Reshaping a minibinder against a Bacillaceae chromate reductase

A glutamate stood out at this site on chromate reductase from Bacillaceae, a negative charge just ahead of a proline-valine-threonine-valine tail. The starting binder, a helical protein of 87 residues, lay against that tail and the neighboring loops. All structures and changes in binding described here came from computation, with nothing measured.

Target: MGIKVVGISGSHRKDSLNKKLLDFVAEQLPQEVEYEYADFSNVPLFNQDQEEPIPESVKVFKGKVESADIVLFATPEYNGSISGVLKNGIDWLSRPAGQNSLTGKVAGVMGAAPGQGGTLKAQLHLREILSHMNVDVPGQPRVMCNFAGEKMKEARLVLEGKELESVENLIKRLIKMANAYKQEPVTV

Starting binder: VDLSKLTRQQKFEYLSGRVVEQLAESGEPDAEARALRLKRRFLRVYGAMKRPGSPGAAFLKLSEEEYDEKLEALIQRKADEFDDDDQ

Backbone model:
């Protein structure tokens, strides 16, 4: 059975560096791995009064995430943390109570930034959020793309050297984890 | 805790979480690290229960009463397997 990867960007911008990072990582996936980008730019701001009936845009977003074996999060860093749009999407994924779409998923975290910081603080915050939600995130490797503007080739983000090695190692780790989930023997 | 008030996902999290906490609080050397590995085992079990076409997907078809009984048995069985495997 094949593995499906779903990518989530913490920026809805047309020229998002983190969307381009996801595109690059998707190109490094083995040919047999299916990839889908989960656009959630149309979900409303989270409001507990809106959980019933749940908005259709949220239902679609949750469905895409629930279909995945692996979820990839690529986040910018704003004010030392993840973006507000990413947190909003995650809040909806956790709702309604008892229907958390991320529970039991394997996830990878990464980030691209135009400057030197490389999204380190945002990734640390994201790991804490995902741990709270019972999402399985490997501690290593970390994928941080600094100075992303200098790594653009024909409107695509291209990582080389150690950053590419980190991407390749993250992919290997995530696939191993997802295969262990698929191979867990469970019978009634 | 009144299991009848919980969703199926919450029932799984509650029952498996108790086992993980018991191991973490056991006082054994390495207890916290083993508890994290057990928690990861339970996350794998839950993922398998949700996968269409797997044997574990049979849990999706159970009545609520059958689910409670079979879930408790599954949790215990996986905890026992973990103890054997984690030696």
């Amino acid at each position: 059975m094949g593995i499906k990867v779903v990518g989530i960007s913490g920026s809805h911008r047309k020229d998002s560096l983190n969307k381009k990072l996801l595109d690059f990582v998707a190109e490094q996936l083995p040919q047999e791995v299916e990839y889908e980008y989960a656009d959630f730019s149309n979900v409303p701001l989270f409001n507990q009064d809106q959980e019933e009936p749940i908005p259709e845009s949220v239902k679609v977003f949750k469905g895409k995430v629930e279909s995945a074996d692996i979820v990839l999060f690529a986040t910018p860093e704003y004010n030392g943390s993840i973006s507000g749009v990413l947190k909003n999407g995650i809040d909806w994924l956790s709702r309604p109570a008892g229907q958390n779409s991320l529970t039991g998923k394997v996830a990878g975290v990464m980030g691209a930034a135009p400057g030197q910081g490389g999204t380190l603080k945002a990734q640390l915050h994201l790991r804490e959020i995902l741990s709270h939600m019972n999402v399985d995130v490997p501690g290593q490797p970390r994928v941080m793309c600094n100075f992303a503007g200098e790594k653009m080739k024909e409107a695509r983000l291209v990582l080389e050297g150690k950053e590419l090695e980190s991407v390749e190692n993250l992919i290997k780790r995530l696939i191993k984890m997802a295969n262990a989930y698929k191979q867990e023997p469970v019978t009634v | 805790v009144d299991l009848s008030k919980l969703t199926r996902q919450q029932k799984f999290e509650y029952l498996s979480g108790r086992v993980v906490e018991q191991l973490a609080e056991s006082g054994e050397p390495d207890a916290e690290a083993r508890a994290l590995r057990l928690k990861r085992r339970f996350l794998r079990v839950y993922g398998a229960m949700k996968r269409p076409g797997s044997p574990g997907a049979a849990f999706l078809k159970l009545s609520e009463e059958e689910y409670d009984e079979k879930l408790e048995a599954l949790i215990q069985r996986k905890a026992d397997e973990f103890d054997d495997d984690d030696q």

Carrying Y46F, the predicted complex appeared as stable as the starting one, which remained the current lead. Both rings packed against the target's Thr103 from the binder's second helix, so the hydroxyl seemed dispensable.

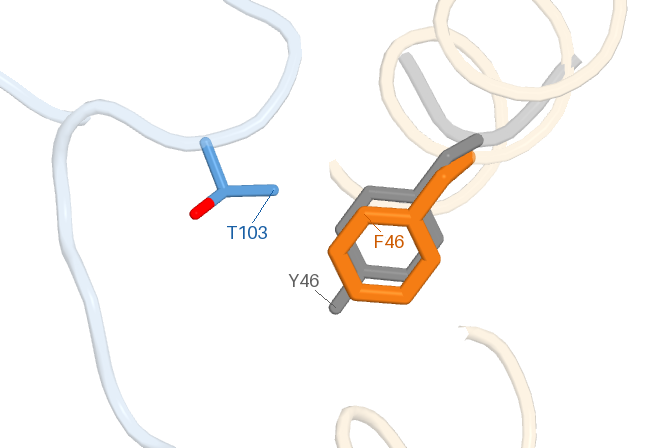
Y46F near target Thr103, with the old side chain gray, the new one orange and target residues blue. Dashes in these pictures mark polar contacts in a single prediction; some don't hold up in repeat predictions, and the text doesn't count them.

Once K78P was made, the binder was predicted to grip more loosely. Lys78, in the fourth helix, had formed a salt bridge with target Glu184 and a hydrogen bond to the Pro185 backbone. Proline could supply neither and may have distorted the helix.

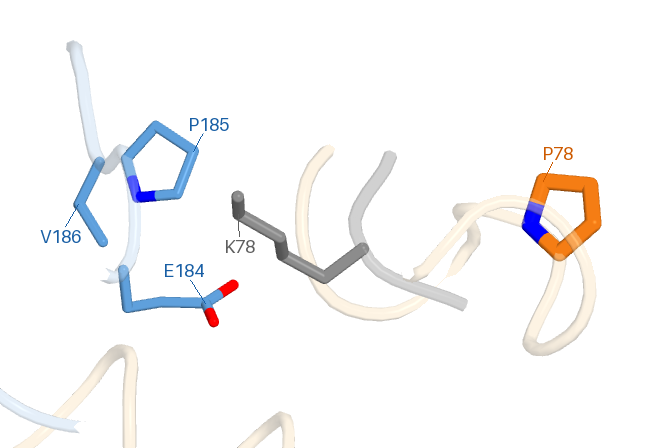
K78P overlaid on the earlier pose, near target Glu184, Pro185 and Val186.

Set against the current lead, the F59R mutant had inferior predicted binding. Phe59, in the third helix, had covered target Val186, Thr187 and Val188. The mutant could not be placed reliably, but a charge probably suited that largely nonpolar tail poorly.

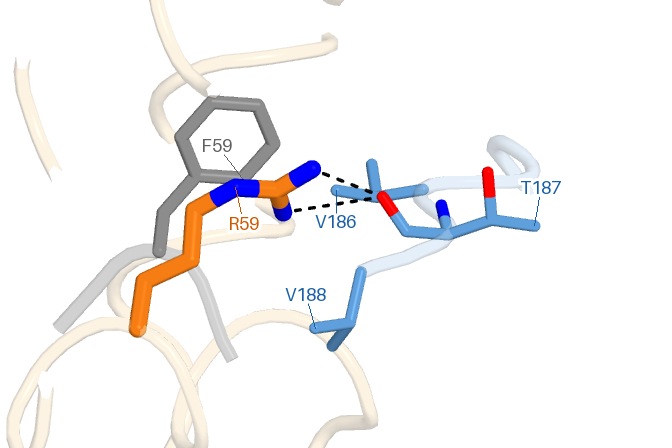
F59R beside target Val186, Thr187 and Val188.

Together, R41K, L43Y and A58Y seemed to hurt modelled binding. In the second helix, Arg41 had grazed target Glu184 and Leu43 had packed on Asn134, while the third helix's Ala58 just reached Val188. No dependable pose emerged, and no single replacement could be blamed.

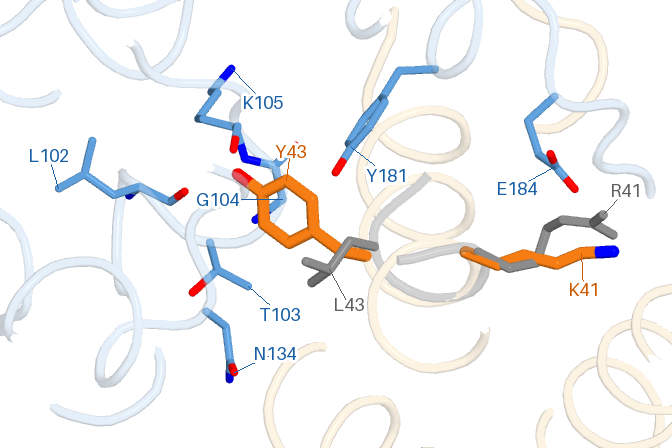
L43Y and R41K overlaid on the earlier pose, near target Thr103, Asn134 and Glu184.

For L43R, predicted affinity declined from the current lead. Leucine's contact with target Asn134 sat beside an uncharged stretch of loop, where a long, charged side chain may have been hard to accommodate, though its placement was uncertain.

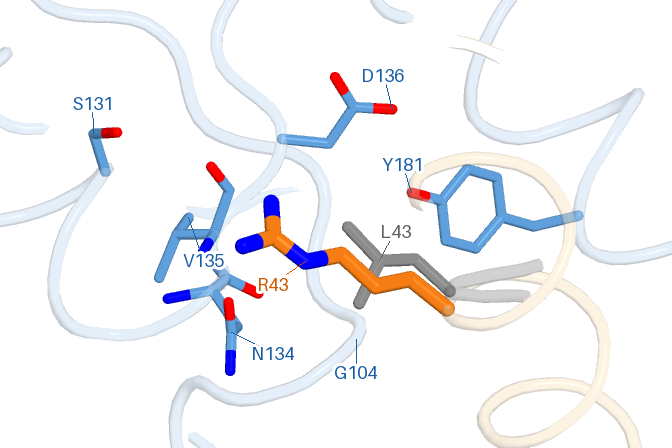
L43R overlaid on the earlier pose, near target Gly104, Asn134 and Asp136.

With R41K, L43Y and E81D, the computed complex appeared less stable. Glu81, in the fourth helix, had sat near the like charge of target Glu184. Shortening it might have eased repulsion, but without a trustworthy pose the contacts could not explain the result.

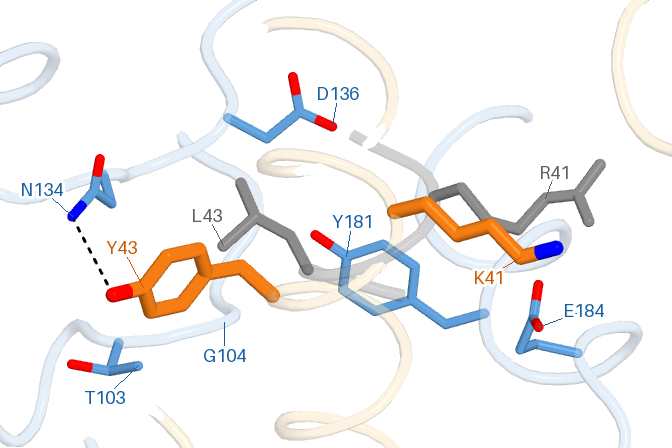
L43Y and R41K near target Thr103, Asn134 and Glu184.

After L43Y and A58Y, the binder was expected to hold on more loosely. Both introduced bulky rings, near the target's Asn134 and its tail respectively, and how they settled was unclear. The starting design was still the current lead.

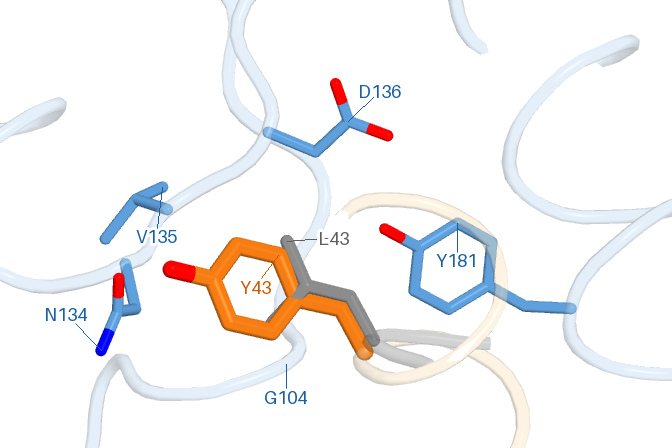
L43Y overlaid on the earlier pose, near target Gly104, Asn134 and Asp136.

The mutant combining L43Y, A58Y and K78L proved superior in predicted binding and became the current lead. Tyr43 packed on target Thr103, Gly104 and Asn134, hydrogen-bonding to the last. Tyr58 packed on Val186 and bonded to its backbone. Leu78 gave up lysine's polar bonds and only brushed Glu184. Yet K78L alone separated this mutant from the previous one, so it mattered in this background, perhaps by letting the tail settle against Tyr58.

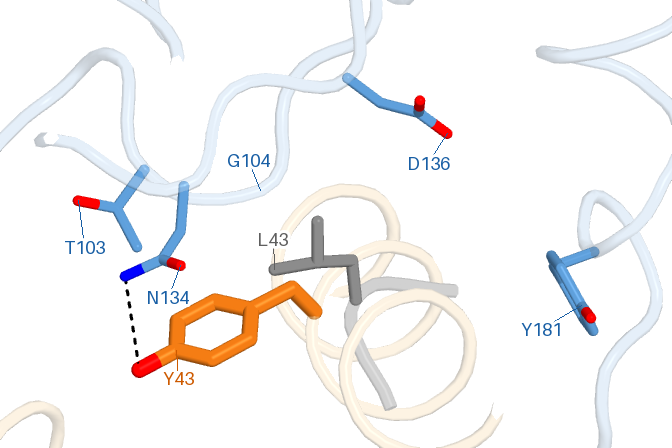
L43Y near target Thr103, Gly104 and Asn134.

K39Q, R77Y and L78K together seemed to hurt predicted binding badly. Lys39, in the second helix, had hydrogen-bonded to target Asn134, and Arg77, in the fourth, to the backbone of Pro185 and Thr187. Losing those bonds, restoring Lys78, or both could have been responsible, as the mutant had no clear pose.

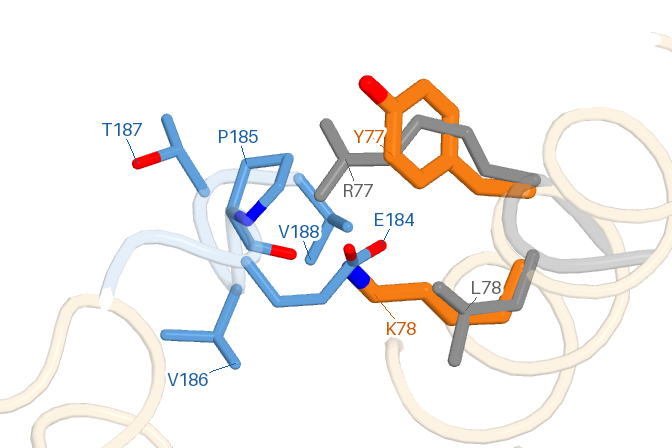
R77Y and L78K overlaid on the earlier pose, along the target tail from Glu184 to Val188.

With V45I, K61E and E81D, computed affinity improved, and all three were kept. In the second helix, Val45 had touched target Tyr181 and Glu184, whereas Ile45 touched just Glu184. Position 61, in the third helix, made no lasting contact either way. Asp81 no longer sat steadily near Glu184, so reduced repulsion was plausible, though not tested in isolation.

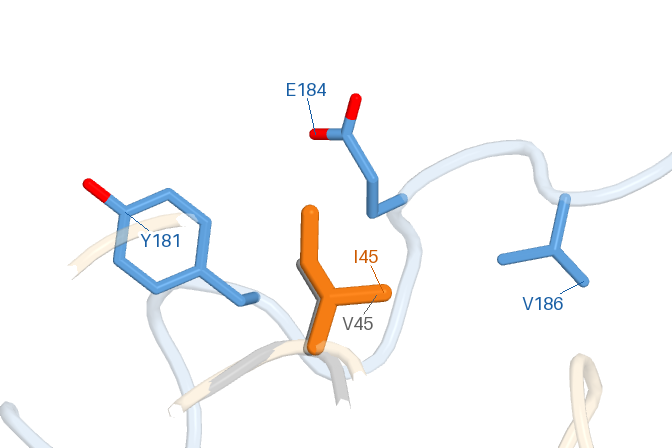
V45I near target Tyr181, Glu184 and Val186.

Carrying E32P, the modelled complex appeared more stable, making this mutant the current lead. Neither residue at this second-helix position consistently touched the target, and the salt bridge from binder Arg41 to target Glu184 was lost. The contacts did not explain the gain, although proline may have steadied the binder's own fold.

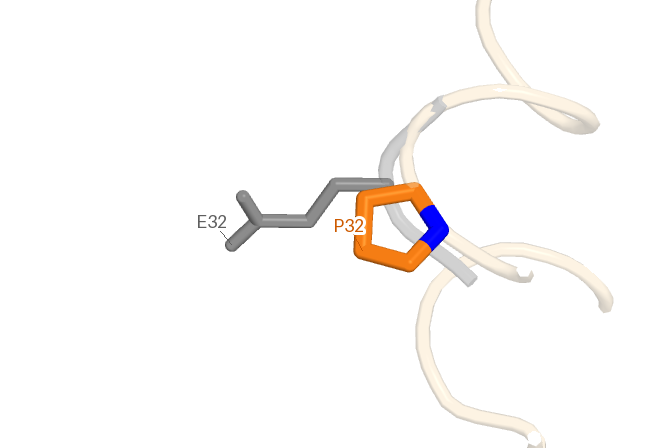
E32P, with no target residue close enough to draw.

Once R41K was made on its own, the predicted grip tightened, and it was carried forward. Arg41 had by then packed only on target Tyr181. Lysine kept that contact and formed a salt bridge with Glu184, against which binder Ile45 and Leu78 now also packed. The shorter side chain apparently positioned its charge better here, although it had featured in weaker-ranked combinations earlier.

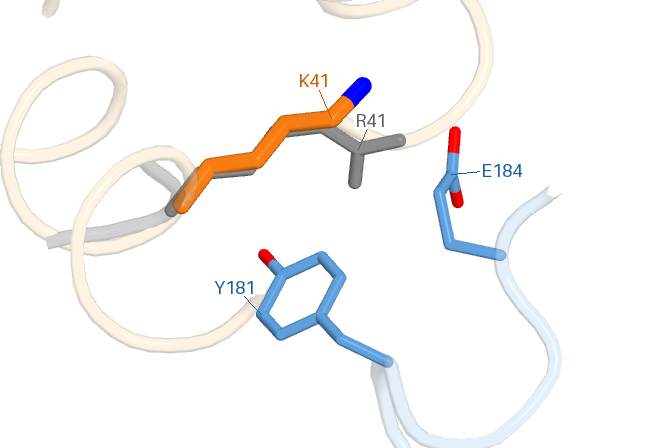
R41K beside target Tyr181 and Glu184.

Compared with the current lead, the Q10D mutant was inferior in computed binding. Gln10, in the first helix, had rested on target Gly98. Aspartate hardly reached it, suggesting that length mattered against a residue offering only backbone.

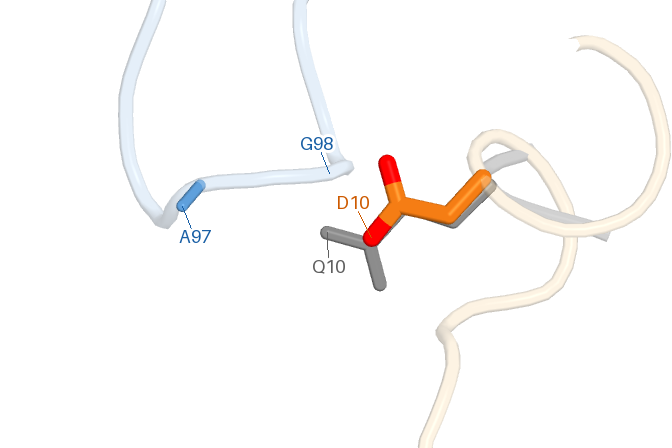
Q10D near target Ala97 and Gly98.

E21A with R44L seemed to help predicted binding, and both joined the current lead. Position 21, in the first helix, had no steady target contact before or after. Arg44, in the second, had packed on target Val106, Asp136 and Tyr181, with a salt bridge to Asp136 and a hydrogen bond to the Met177 backbone. Leucine kept only the packing on Asp136 and Tyr181, while binder Tyr58 gained a bond to the Thr187 backbone. A compact nonpolar group may have been easier to bury there, but the credit could not be divided between the replacements.

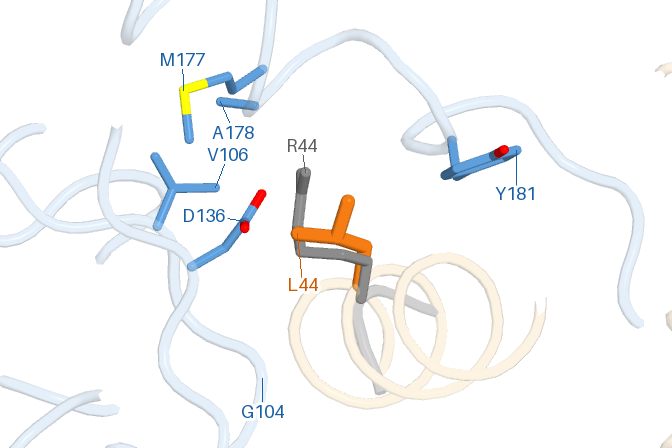
R44L near target Val106, Asp136, Met177 and Tyr181.

For K41E with Y58F, expected affinity fell sharply. The first put a negative charge where lysine had paired with target Glu184. The second removed the hydroxyl from a residue that had hydrogen-bonded to the Val186 and Thr187 backbone. Either could have contributed, and no reliable pose was found.

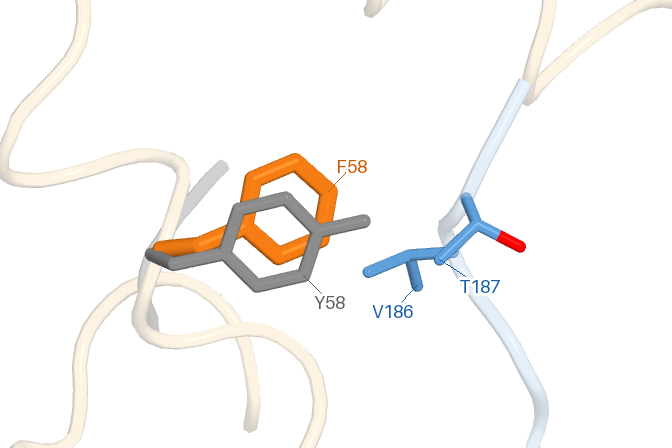
Y58F overlaid on the earlier pose, beside target Val186 and Thr187.

With R51Y, the predicted complex appeared far less stable. From the loop after the second helix, Arg51 had packed on target Met1, bonded to the backbone of Gly2 and Ser67, and formed a salt bridge with Asp69, despite the nearby positive charge of Lys182. Tyrosine's position was uncertain, but a neutral ring could hardly have reproduced that network.

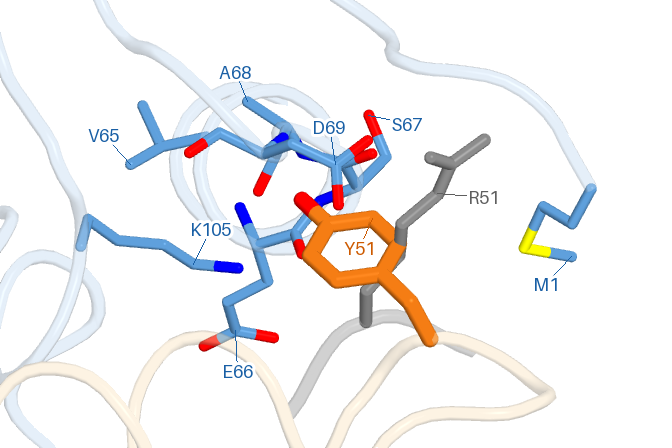
R51Y overlaid on the earlier pose, near target Met1, Ser67 and Asp69.

After G47I and K50S, the binder was predicted to grip far more loosely. In the second helix, the Gly47 backbone had hydrogen-bonded to target Lys105, and Lys50 had reached the backbone of Asn100, Ser101 and Thr103. Isoleucine may have crowded that close approach, and serine was probably too short, but the uncertain pose left the two effects unresolved.

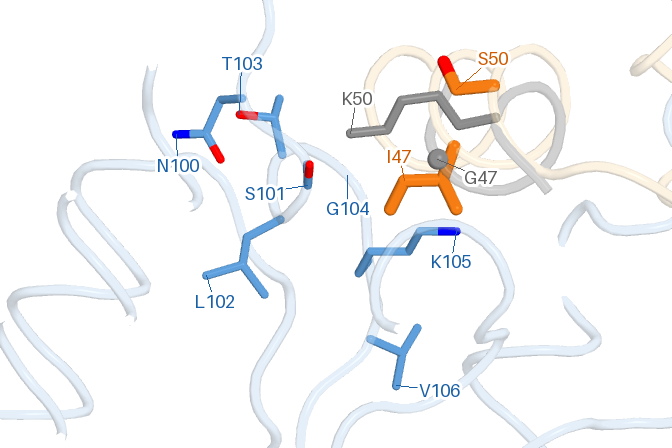
K50S and G47I overlaid on the earlier pose, along target residues Asn100 to Val106.

The best design overall was the lead reached with E21A and R44L, which also carried E32P, R41K, L43Y, V45I, A58Y, K61E, K78L and E81D. It had a confidently modelled interface and far better predicted binding than the start.

Final binder: VDLSKLTRQQKFEYLSGRVVAQLAESGEPDAPARALRLKRKFYLIYGAMKRPGSPGAYFLELSEEEYDEKLEALIQRLADDFDDDDQ

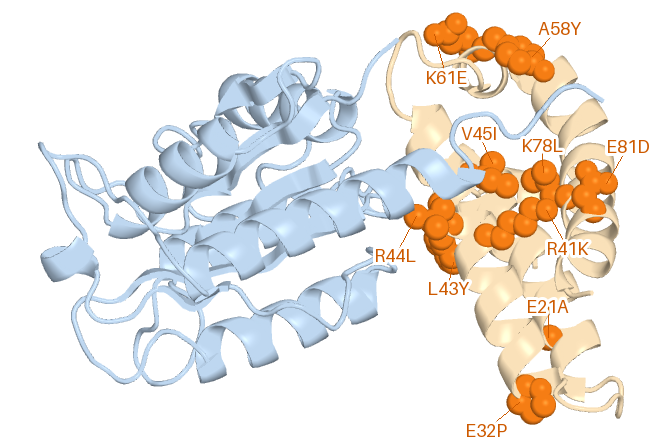
The whole final complex, with the target pale blue, the binder pale orange and side chains differing from the start as orange spheres.

The predictions favored matching each patch of the target separately. Its acidic side chains suited positive partners, with binder Lys41 at Glu184, Arg51 at Asp69 and Arg40 at Asp136. Its exposed backbone suited hydrogen-bond donors with reach, namely Lys50 at the Asn100 to Thr103 loop, and Tyr58 and Arg77 along the tail. Packing came from binder Gln10 on target Gly98, Tyr43 on Thr103 and Asn134, and Leu44 and Ile45 on Tyr181, with the paired tyrosines at 43 and 58 favored only alongside Leu78.

The predictions argued against proline at binder position 78, arginine at 43 or 59, aspartate at 10 and tyrosine at 51. On evidence from combined replacements only, they also discouraged an acid at 41, bulk at 47, and giving up the hydrogen bonds made from 39, 50, 58 and 77.